# Nanobody interface with FlbT

The target was the probable flagellum biosynthesis repressor protein FlbT from Mesorhizobium japonicum.

Target sequence: MTNTLKISLKPNEKIYINGAVIRVDRKVTIELMNDVQFLLESHVIQADQASTPLRQLYFIVQVMLINPAGADDAREMFRRSLPLLIASFEDAEICSALKQIDRMVGEDHIYEALKAIRSLYPLERRALGGNDDVPGAPRPLAVGARY

Starting nanobody, numbered sequentially along the chain: QVQLVESGGGMVQPGGSLRLSCAASGFTRGIYPDSWVRRAPGKGPEWVSVISSRGGATSYADSVEGRFTISRDNAKNTLYLQMNSLKPEDTALYYCARGFALLGGAPLYWGQGTQVTVSS

The two are predicted to dock like this:
């Protein structure tokens, strides 16, 4: 039995599947006839939105799914970044979740890892004192890839 | 208001040493790792080093491993980069940043930079 998934897309909305970026010109419903990893535009973040440590981790992990050409570099950056994040948080629930996310990425369960990172945003917000962003940002060094 | 101010750059001969400082103010205390990034003439940004928010973990680019040491003094809200055995290829504008240097993007917040020039 093939499991299927129906996805409704608004006009001009994008979906990311296996390195393809698909934009629809009107409201459509698509049906995925097998298990594939995908990311809806509403769950894609841009480099300038990665303003917290966990959003920065999310950006690195999303590259593994939506940009095959950058996936190996993203995996190396994830390997370097994850221990530093675990060493930066005092919250045991966040640290335990980060270790689970490491296992998900190692098993190539990237979509599940992205969902797990998003679930930590409320806990991160509390650790930052209720502020999701660093205000008054200094001048950026470079323009990042736009997805 | 958030400010990152780098200092300690200058001209030095190959084999020399410099210590860069980054004074931070206006940041909410928290869980942010801090980084050094550099931009050499004619090149894009290159991640140099990163340190965890409490200083317990560090990582370095291969090109500087063993020669550079990142540290922080959280009581002074200051980040440091000790650069030893400097080479001409280390010539660059050095920036401190809150967070990681990201592949394909630069969502990190940077200071104005401090120039390091290594030449005979």
């Amino acid at each position: 039995m093939t499991n299927t998934l129906k996805i409704s897309l608004k006009p001009n909305e994008k979906i990311y599947i296996n390195g393809a970026v698909i934009r629809v010109d009107r409201k459509v419903t698509i049906e995925l006839m097998n298990d594939v990893q995908f990311l809806l535009e509403s769950h894609v973040i841009q480099a300038d939105q990665a303003s917290t440590p966990l959003r920065q981790l999310y950006f690195i992990v999303q590259v593994m799914l939506i940009n095959p050409a950058g996936a190996d570099d993203a995996r190396e950056m994830f390997r370097r970044s994850l221990p530093l994040l675990i060493a930066s948080f005092e919250d045991a629930e966040i640290c335990s979740a980060l270790k689970q996310i490491d296992r998900m990425v190692g098993e190539d369960h990237i979509y599940e890892a992205l969902k797990a990172i998003r679930s930590l945003y409320p806990l991160e917000r509390r650790a930052l004192g209720g502020n999701d962003d660093v205000p008054g940002a200094p001048r950026p060094l470079a323009v990042g890839a736009r997805y | 208001q958030v400010q990152l101010v780098e200092s300690g750059g200058g001209m030095v001969q190959p084999g020399g040493s410099l210590r860069l400082s980054c004074a931070a103010s206006g940041f909410t205390r928290g869980i942010y790792p801090d980084s050094w990034v550099r931009r050499a003439p004619g090149k894009g940004p290159e991640w140099v080093s990163v340190i965890s928010s409490r200083g317990g973990a560090t990582s370095y680019a291969d090109s500087v491993e063993g020669r550079f040491t990142i540290s922080r003094d959280n009581a002074k809200n200051t980040l440091y980069l000790q650069m030893n055995s400097l080479k001409p290829e280390d010539t660059a504008l050095y920036y401190c940043a809150r967070g990681f240097a990201l592949l394909g993007g630069a969502p990190l917040y940077w200071g104005q930079g401090t120039q390091v020039t290594v030449s005979s």

All structures and binding effects described here were computed, and none was measured.

## CDR1 and CDR3 along the target's helices

The first mutant, P33E in CDR1 with L103K in CDR3, was predicted to be strongly deleterious. Binder Pro33 had rested on target Pro53, and binder Leu103 on target Asp73, Ala74 and Met77. The mutant could not be placed reliably, so a penalty for bringing charges into largely nonpolar contacts remained an inference.

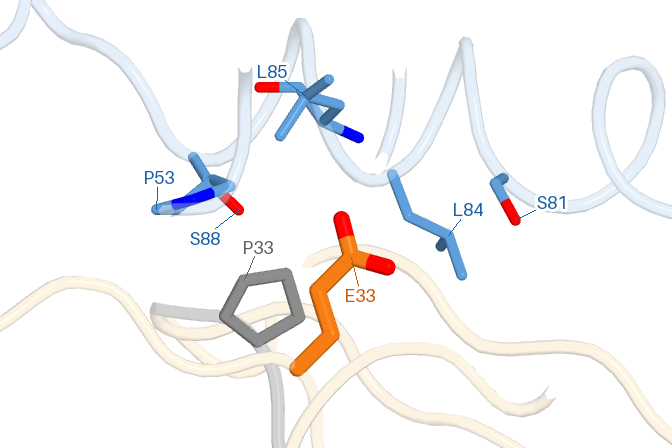
P33E is shown near target Pro53, Leu84 and Leu85, with the old side chain gray, the new one orange and target residues blue. Dashes in these pictures mark polar contacts in a single prediction; some don't hold up in repeat predictions, and the text doesn't count them.

G105E with A106L was predicted to be neutral, leaving the starting design as the parent sequence. Both original CDR3 residues had only grazed the target. Glu105 met target Gly144 and hydrogen-bonded to the Ala145 backbone, but Leu106 found no steady partner, and the binder's framework lost contacts with target Pro140 and Leu141.

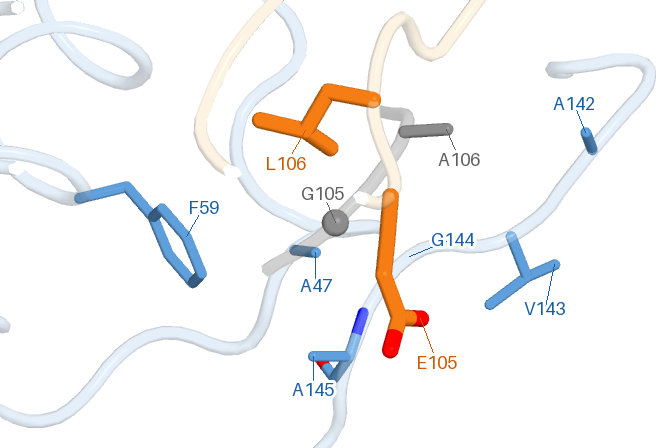
G105E and A106L are shown with target Ala47, Gly144 and Ala145.

Pairing L102F with G105E was predicted to be deleterious, though with some doubt. Binder Leu102 had touched target Gln56 and Ile60, whereas the phenylalanine lay against Arg80, Ser81 and Leu84. Binder Glu105 reached target Phe59 and Gly144. Losses elsewhere, including binder Trp47 against target Arg80, may have outweighed these gains.

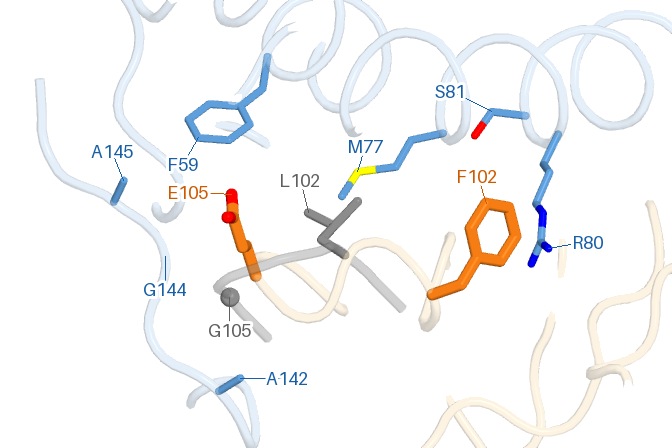
L102F and G105E appear near target Phe59, Arg80 and Gly144, with the old binder laid onto the new pose.

## The CDR3 loop around target Gln56

For F100W with G104L, the predicted effect was strongly deleterious. Binder Phe100 had sat among target Gln56, Ser81, Leu84 and Leu85, while binder Gly104 shared a backbone hydrogen bond with target Ala145. No dependable complex emerged. Both replacements added bulk, so crowding was plausible, but neither was tested alone.

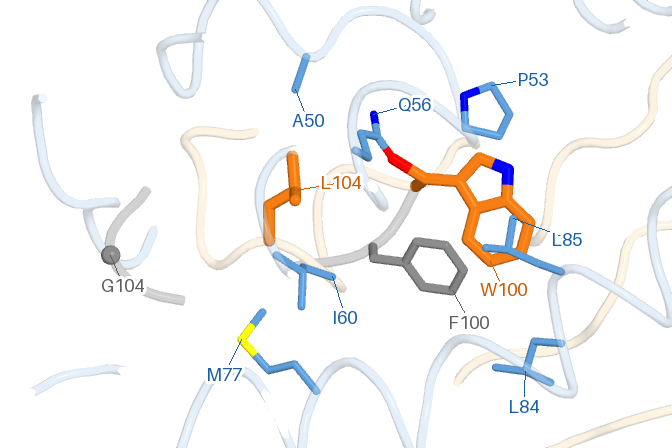
F100W and G104L are shown among target Gln56, Ile60, Met77 and Leu85.

The mutant carrying I31V and F100L was predicted to be deleterious. In CDR1, the shorter Val31 kept target Phe89 and Leu128 but lost Pro53 and Ala127. Binder Leu100 retained the backbone hydrogen bond to target Gln56 and gave up Leu84. Trimming both side chains may have thinned the hydrophobic contact.

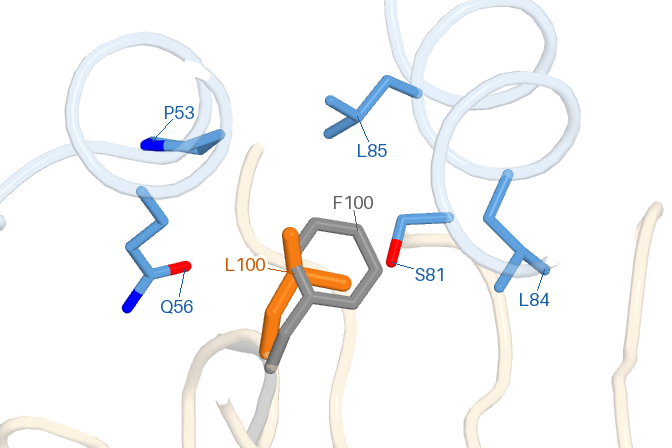
F100L is shown with target Gln56, Ser81, Leu84 and Leu85.

F100L combined with G104P was predicted to be beneficial, and both entered the parent sequence. Binder Leu100 lay against target Pro53, Leu84 and Leu85. Pro104 traded glycine's bond with target Ala145 for a backbone bond to Gln56 and nonpolar contact with Phe59, Ile60 and Met77. Proline may also have stiffened the loop. Since the previous mutant shared F100L, the difference lay in adding Pro104, keeping Ile31, or both.

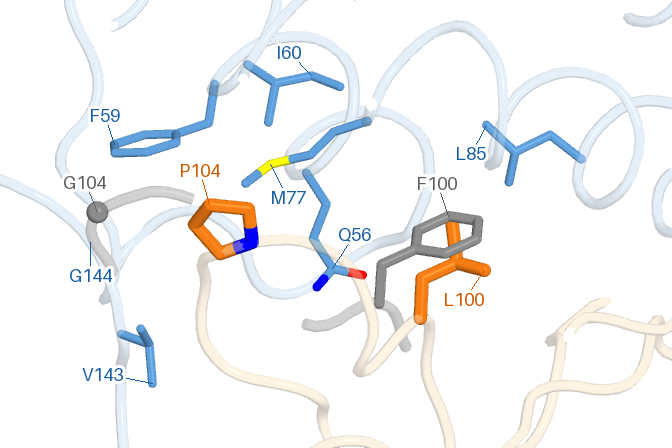
F100L and G104P are shown with target Gln56, Phe59, Ile60 and Met77.

## CDR1 and the surface near target Phe59

Together, I31A, G105E, A106L and P107L were predicted to be deleterious. Ala31 kept target Phe89 but lost Ala127 and Leu128. Binder Glu105 and Leu106 both reached target Phe59, at the cost of backbone bonds to Val143 and Ala50, while binder Leu107 remained peripheral. The nanobody shifted, and CDR2 lost contacts with target Ala87 and Ser88. Shortening binder residue 31 had again accompanied a setback, although it was not isolated.

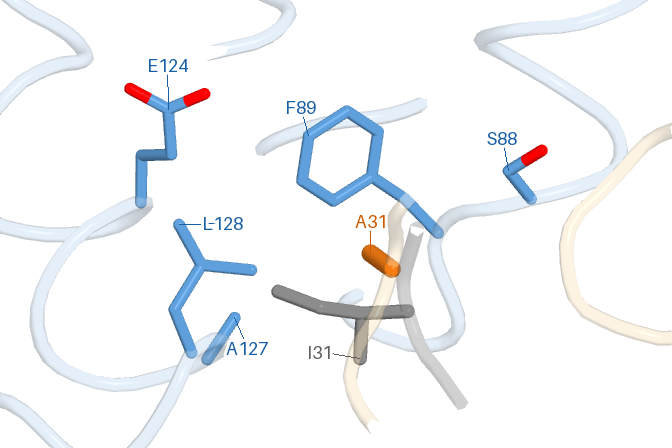
I31A is shown beside target Phe89, Ala127 and Leu128.

A mutant with Y32H, V50I, L103F and A106H was also predicted to be deleterious. His32 lost tyrosine's contact with target Leu128, and Ile50 simply kept target Leu84. Phe103 held target Met77 and added Asp73 but left Gln56, Ile60 and Ser81. Binder His106 exchanged a backbone bond with target Ala50 for the patch around Gln56 and Ile60. The larger CDR3 residues may have forced the accompanying shift in pose.

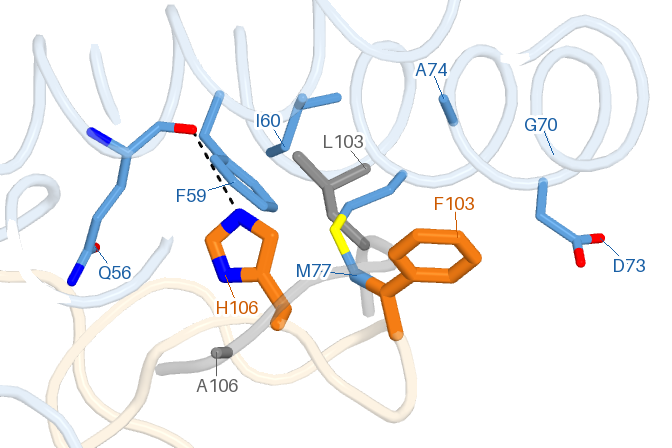
A106H and L103F appear near target Gln56, Ile60 and Met77, with the old binder superimposed on the new pose.

L103N with A106M likewise gave a deleterious prediction. Of the leucine's target partners, Asn103 retained only Met77. Binder Met106 touched target Ala50, Gln56 and Phe59 but lacked the backbone bond to Ala50. A short, polar side chain probably covered this surface less well than Leu103 had.

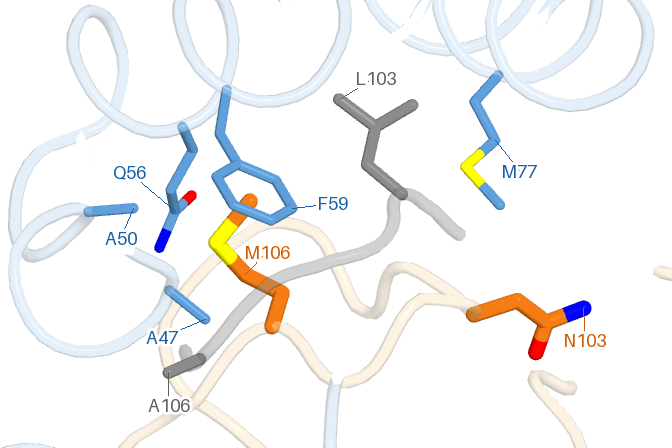
A106M and L103N appear near target Ala50, Phe59 and Met77, with the old binder overlaid on the new pose.

## CDR2 near target Ala87, and the CDR3 face

G55R with G105E was predicted to be neutral and was not kept. Binder Gly55 had lacked a steady partner, whereas Arg55 bonded through its backbone to target Glu90. Binder Glu105 swapped a backbone bond with target Val143 for contact with Ala47, Ala142 and Gly144. The pose moved and CDR2 loosened at target Ala87 and Ser88, perhaps cancelling the gains.

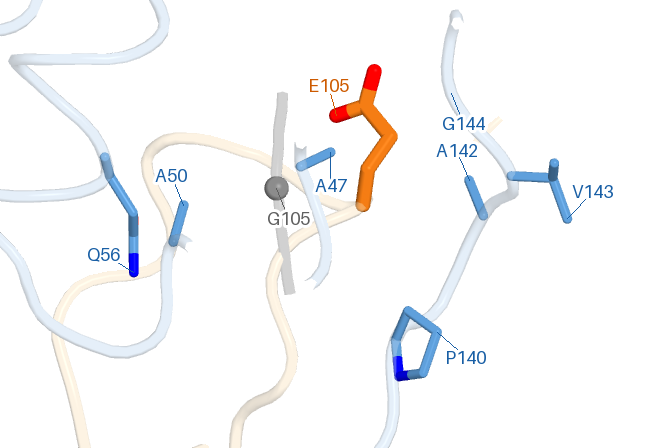
G105E is shown with target Ala47, Ala142, Val143 and Gly144.

G55R with L102F was predicted to be beneficial, and this mutant became the parent sequence. Arg55 now hydrogen-bonded to the backbone of target Ile86 and Phe89, at a helix end where exposed carbonyls can suit arginine. Binder Leu102 had touched only target Ser81, while the broader phenylalanine covered Met77, Arg80, Ser81 and Leu84. Neither replacement had improved its parent when paired with G105E, so their value appeared to depend on context.

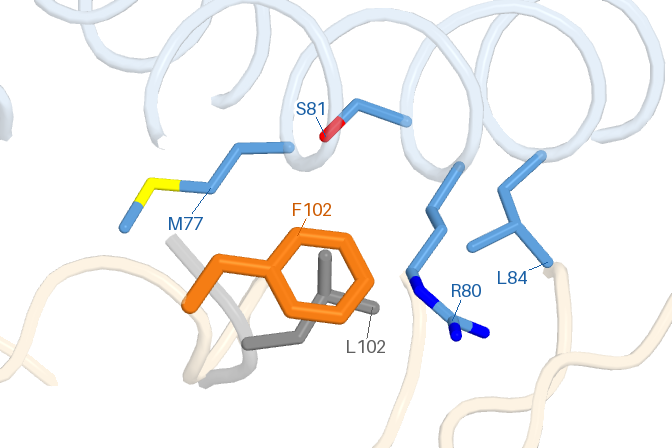
L102F is shown against target Met77, Arg80, Ser81 and Leu84.

The combination of S52A, S53A, G105E and A106L was predicted to be beneficial, and all were carried forward. The alanines preserved contact with target Leu84, Ala87 and Ser88, although binder residue 53 lost its side-chain hydrogen bond. Glu105 settled against target Ala47 and Gly144, which glycine had only brushed. Leu106 extended alanine's contact with target Gln56 to Ala47 and Phe59. Added nonpolar coverage may have helped, but the same CDR3 pair had been neutral in the starting design, so the credit could not be assigned.

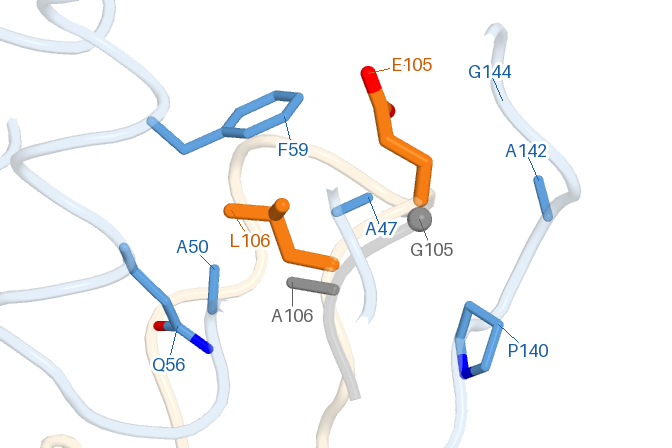
A106L and G105E are shown with target Ala47, Gln56, Phe59 and Gly144.

The prediction for R54K with R55V was neutral, and the parent sequence stood. Lys54 preserved arginine's salt bridge to target Glu90. Val55 lost the bonds to target Ile86 and Phe89 but stayed against Ala87, suggesting that those bonds were dispensable or offset by new contacts elsewhere.

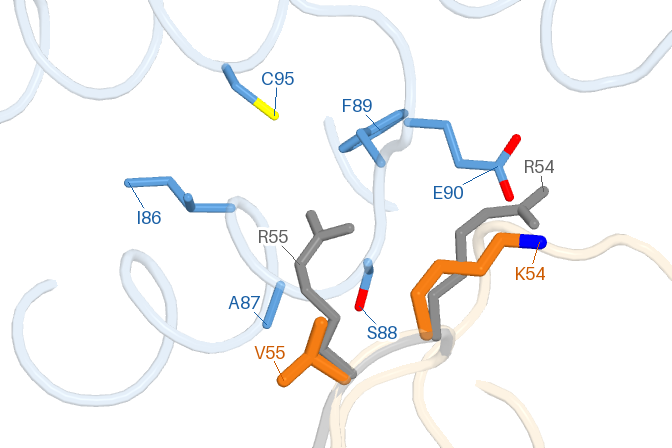
R54K and R55V are shown near target Ile86, Ala87, Phe89 and Glu90.

## The target's C-terminal loop and neighbouring surfaces

A53S with P104L was predicted to be neutral and was not adopted. Ser53 regained its hydrogen bond to the target Ser88 backbone. In the parent sequence, binder Pro104 by now made backbone bonds with target Leu141 and Ala142, and leucine kept them. That pairing apparently did not require a proline ring.

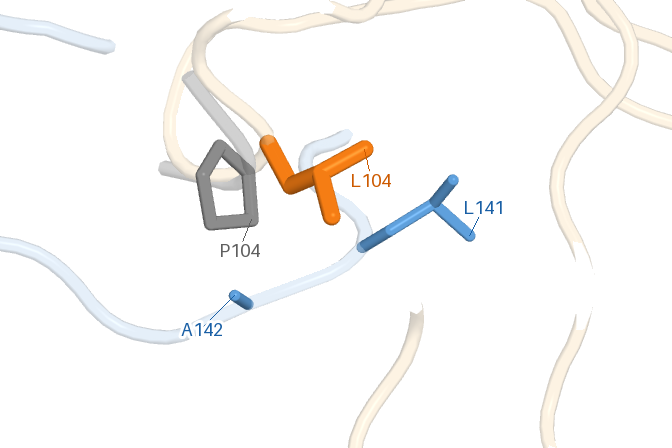
P104L is shown beside target Leu141 and Ala142.

Introducing A52S, F102L, P104E and L108P was predicted to be strongly deleterious. No reliable binding arrangement was found, so only the old contacts offered clues. Ser52 and Leu102 had been tolerated earlier, although the latter removed the ring lying across target Met77 to Leu84. Glu104 put a charge where proline had met target Ala142. Pro108 lacked an amide hydrogen, which may have broken leucine's backbone bond with target Arg139.

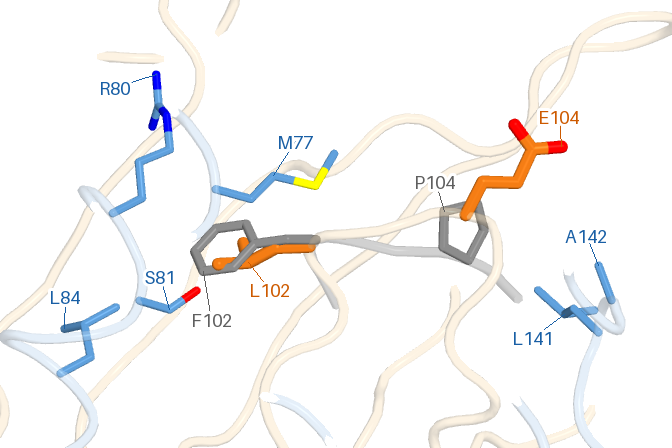
F102L and P104E are shown with target Met77, Leu84, Leu141 and Ala142.

R55V with P107E was predicted to be strongly deleterious as well. Binder Pro107 had nestled among target Asp48, Ala50, Ser51, Pro138 and Arg139, with a backbone bond to Gln56. Glutamate lost these contacts and sat near the like charge of target Asp48. Binder Val55 kept only its contact with target Ala87. Because R55V had been tolerated alongside R54K, P107E was the likelier cause.

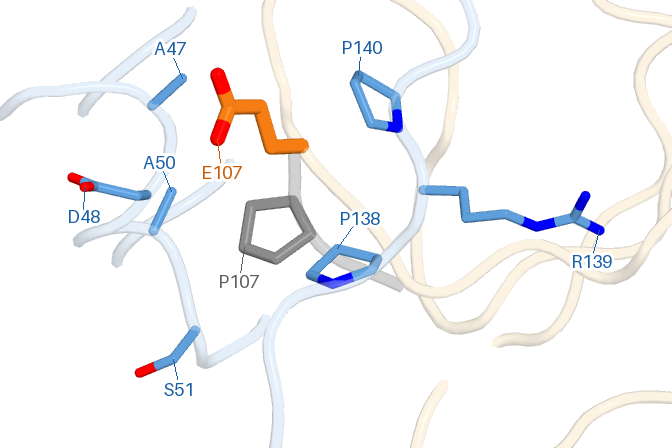
P107E is shown among target Asp48, Ala50, Ser51 and Arg139.

I31F with P104D had a strongly deleterious predicted effect. Phe31 kept target Leu128 and reached Asn131 but abandoned Pro53, Phe89 and Glu124, suggesting that the ring did not fit isoleucine's site. Binder Asp104 retained the backbone bond to target Leu141 but lost that to Ala142. Either replacement could have been responsible.

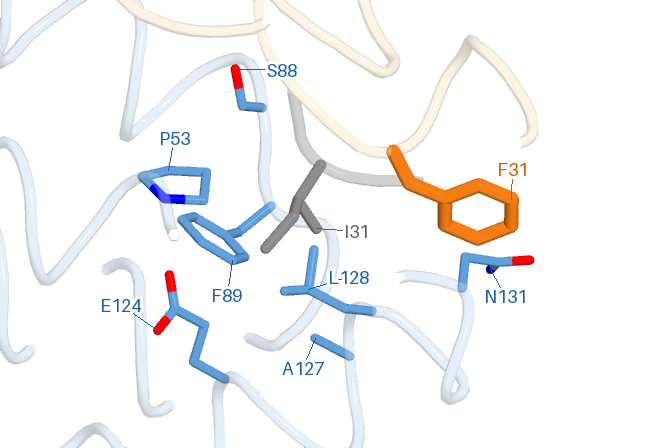
I31F is shown with target Pro53, Phe89, Leu128 and Asn131.

## The whole interface

The best design carried S52A, S53A, G55R, F100L, L102F, G104P, G105E and A106L. Together these were predicted to be strongly beneficial relative to the start, and the interface was modelled with confidence.

Final sequence: QVQLVESGGGMVQPGGSLRLSCAASGFTRGIYPDSWVRRAPGKGPEWVSVIAARRGATSYADSVEGRFTISRDNAKNTLYLQMNSLKPEDTALYYCARGLAFLPELPLYWGQGTQVTVSS

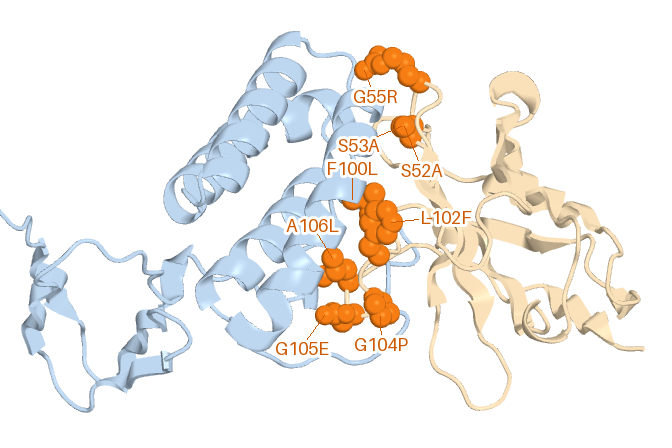
The final complex is shown with the target pale blue, the binder pale orange and side chains that differ from the start as orange spheres.

The predictions favored a largely nonpolar binder face with closely fitted side chains. These were Ile31 between target Pro53, Phe89 and Leu128, binder Leu100 and Phe102 along the target helix from Met77 to Leu85, and binder Leu103 and Leu106 around target Phe59. In CDR2, they favored small residues at 52 and 53, and accepted arginine or lysine at 54 opposite target Glu90, with arginine or valine at binder position 55. Toward the target's C-terminal loop, they favored binder Pro107, proline or leucine at 104, and a backbone at 108 able to bond with target Arg139.

The predictions disfavored mutants that shrank or enlarged binder Ile31, placed polar or aromatic residues at 103, combined Trp100 with Leu104, or put acidic residues at 33, 104 or 107. Every mutant carried more than one replacement, so these preferences for single positions remained inferences.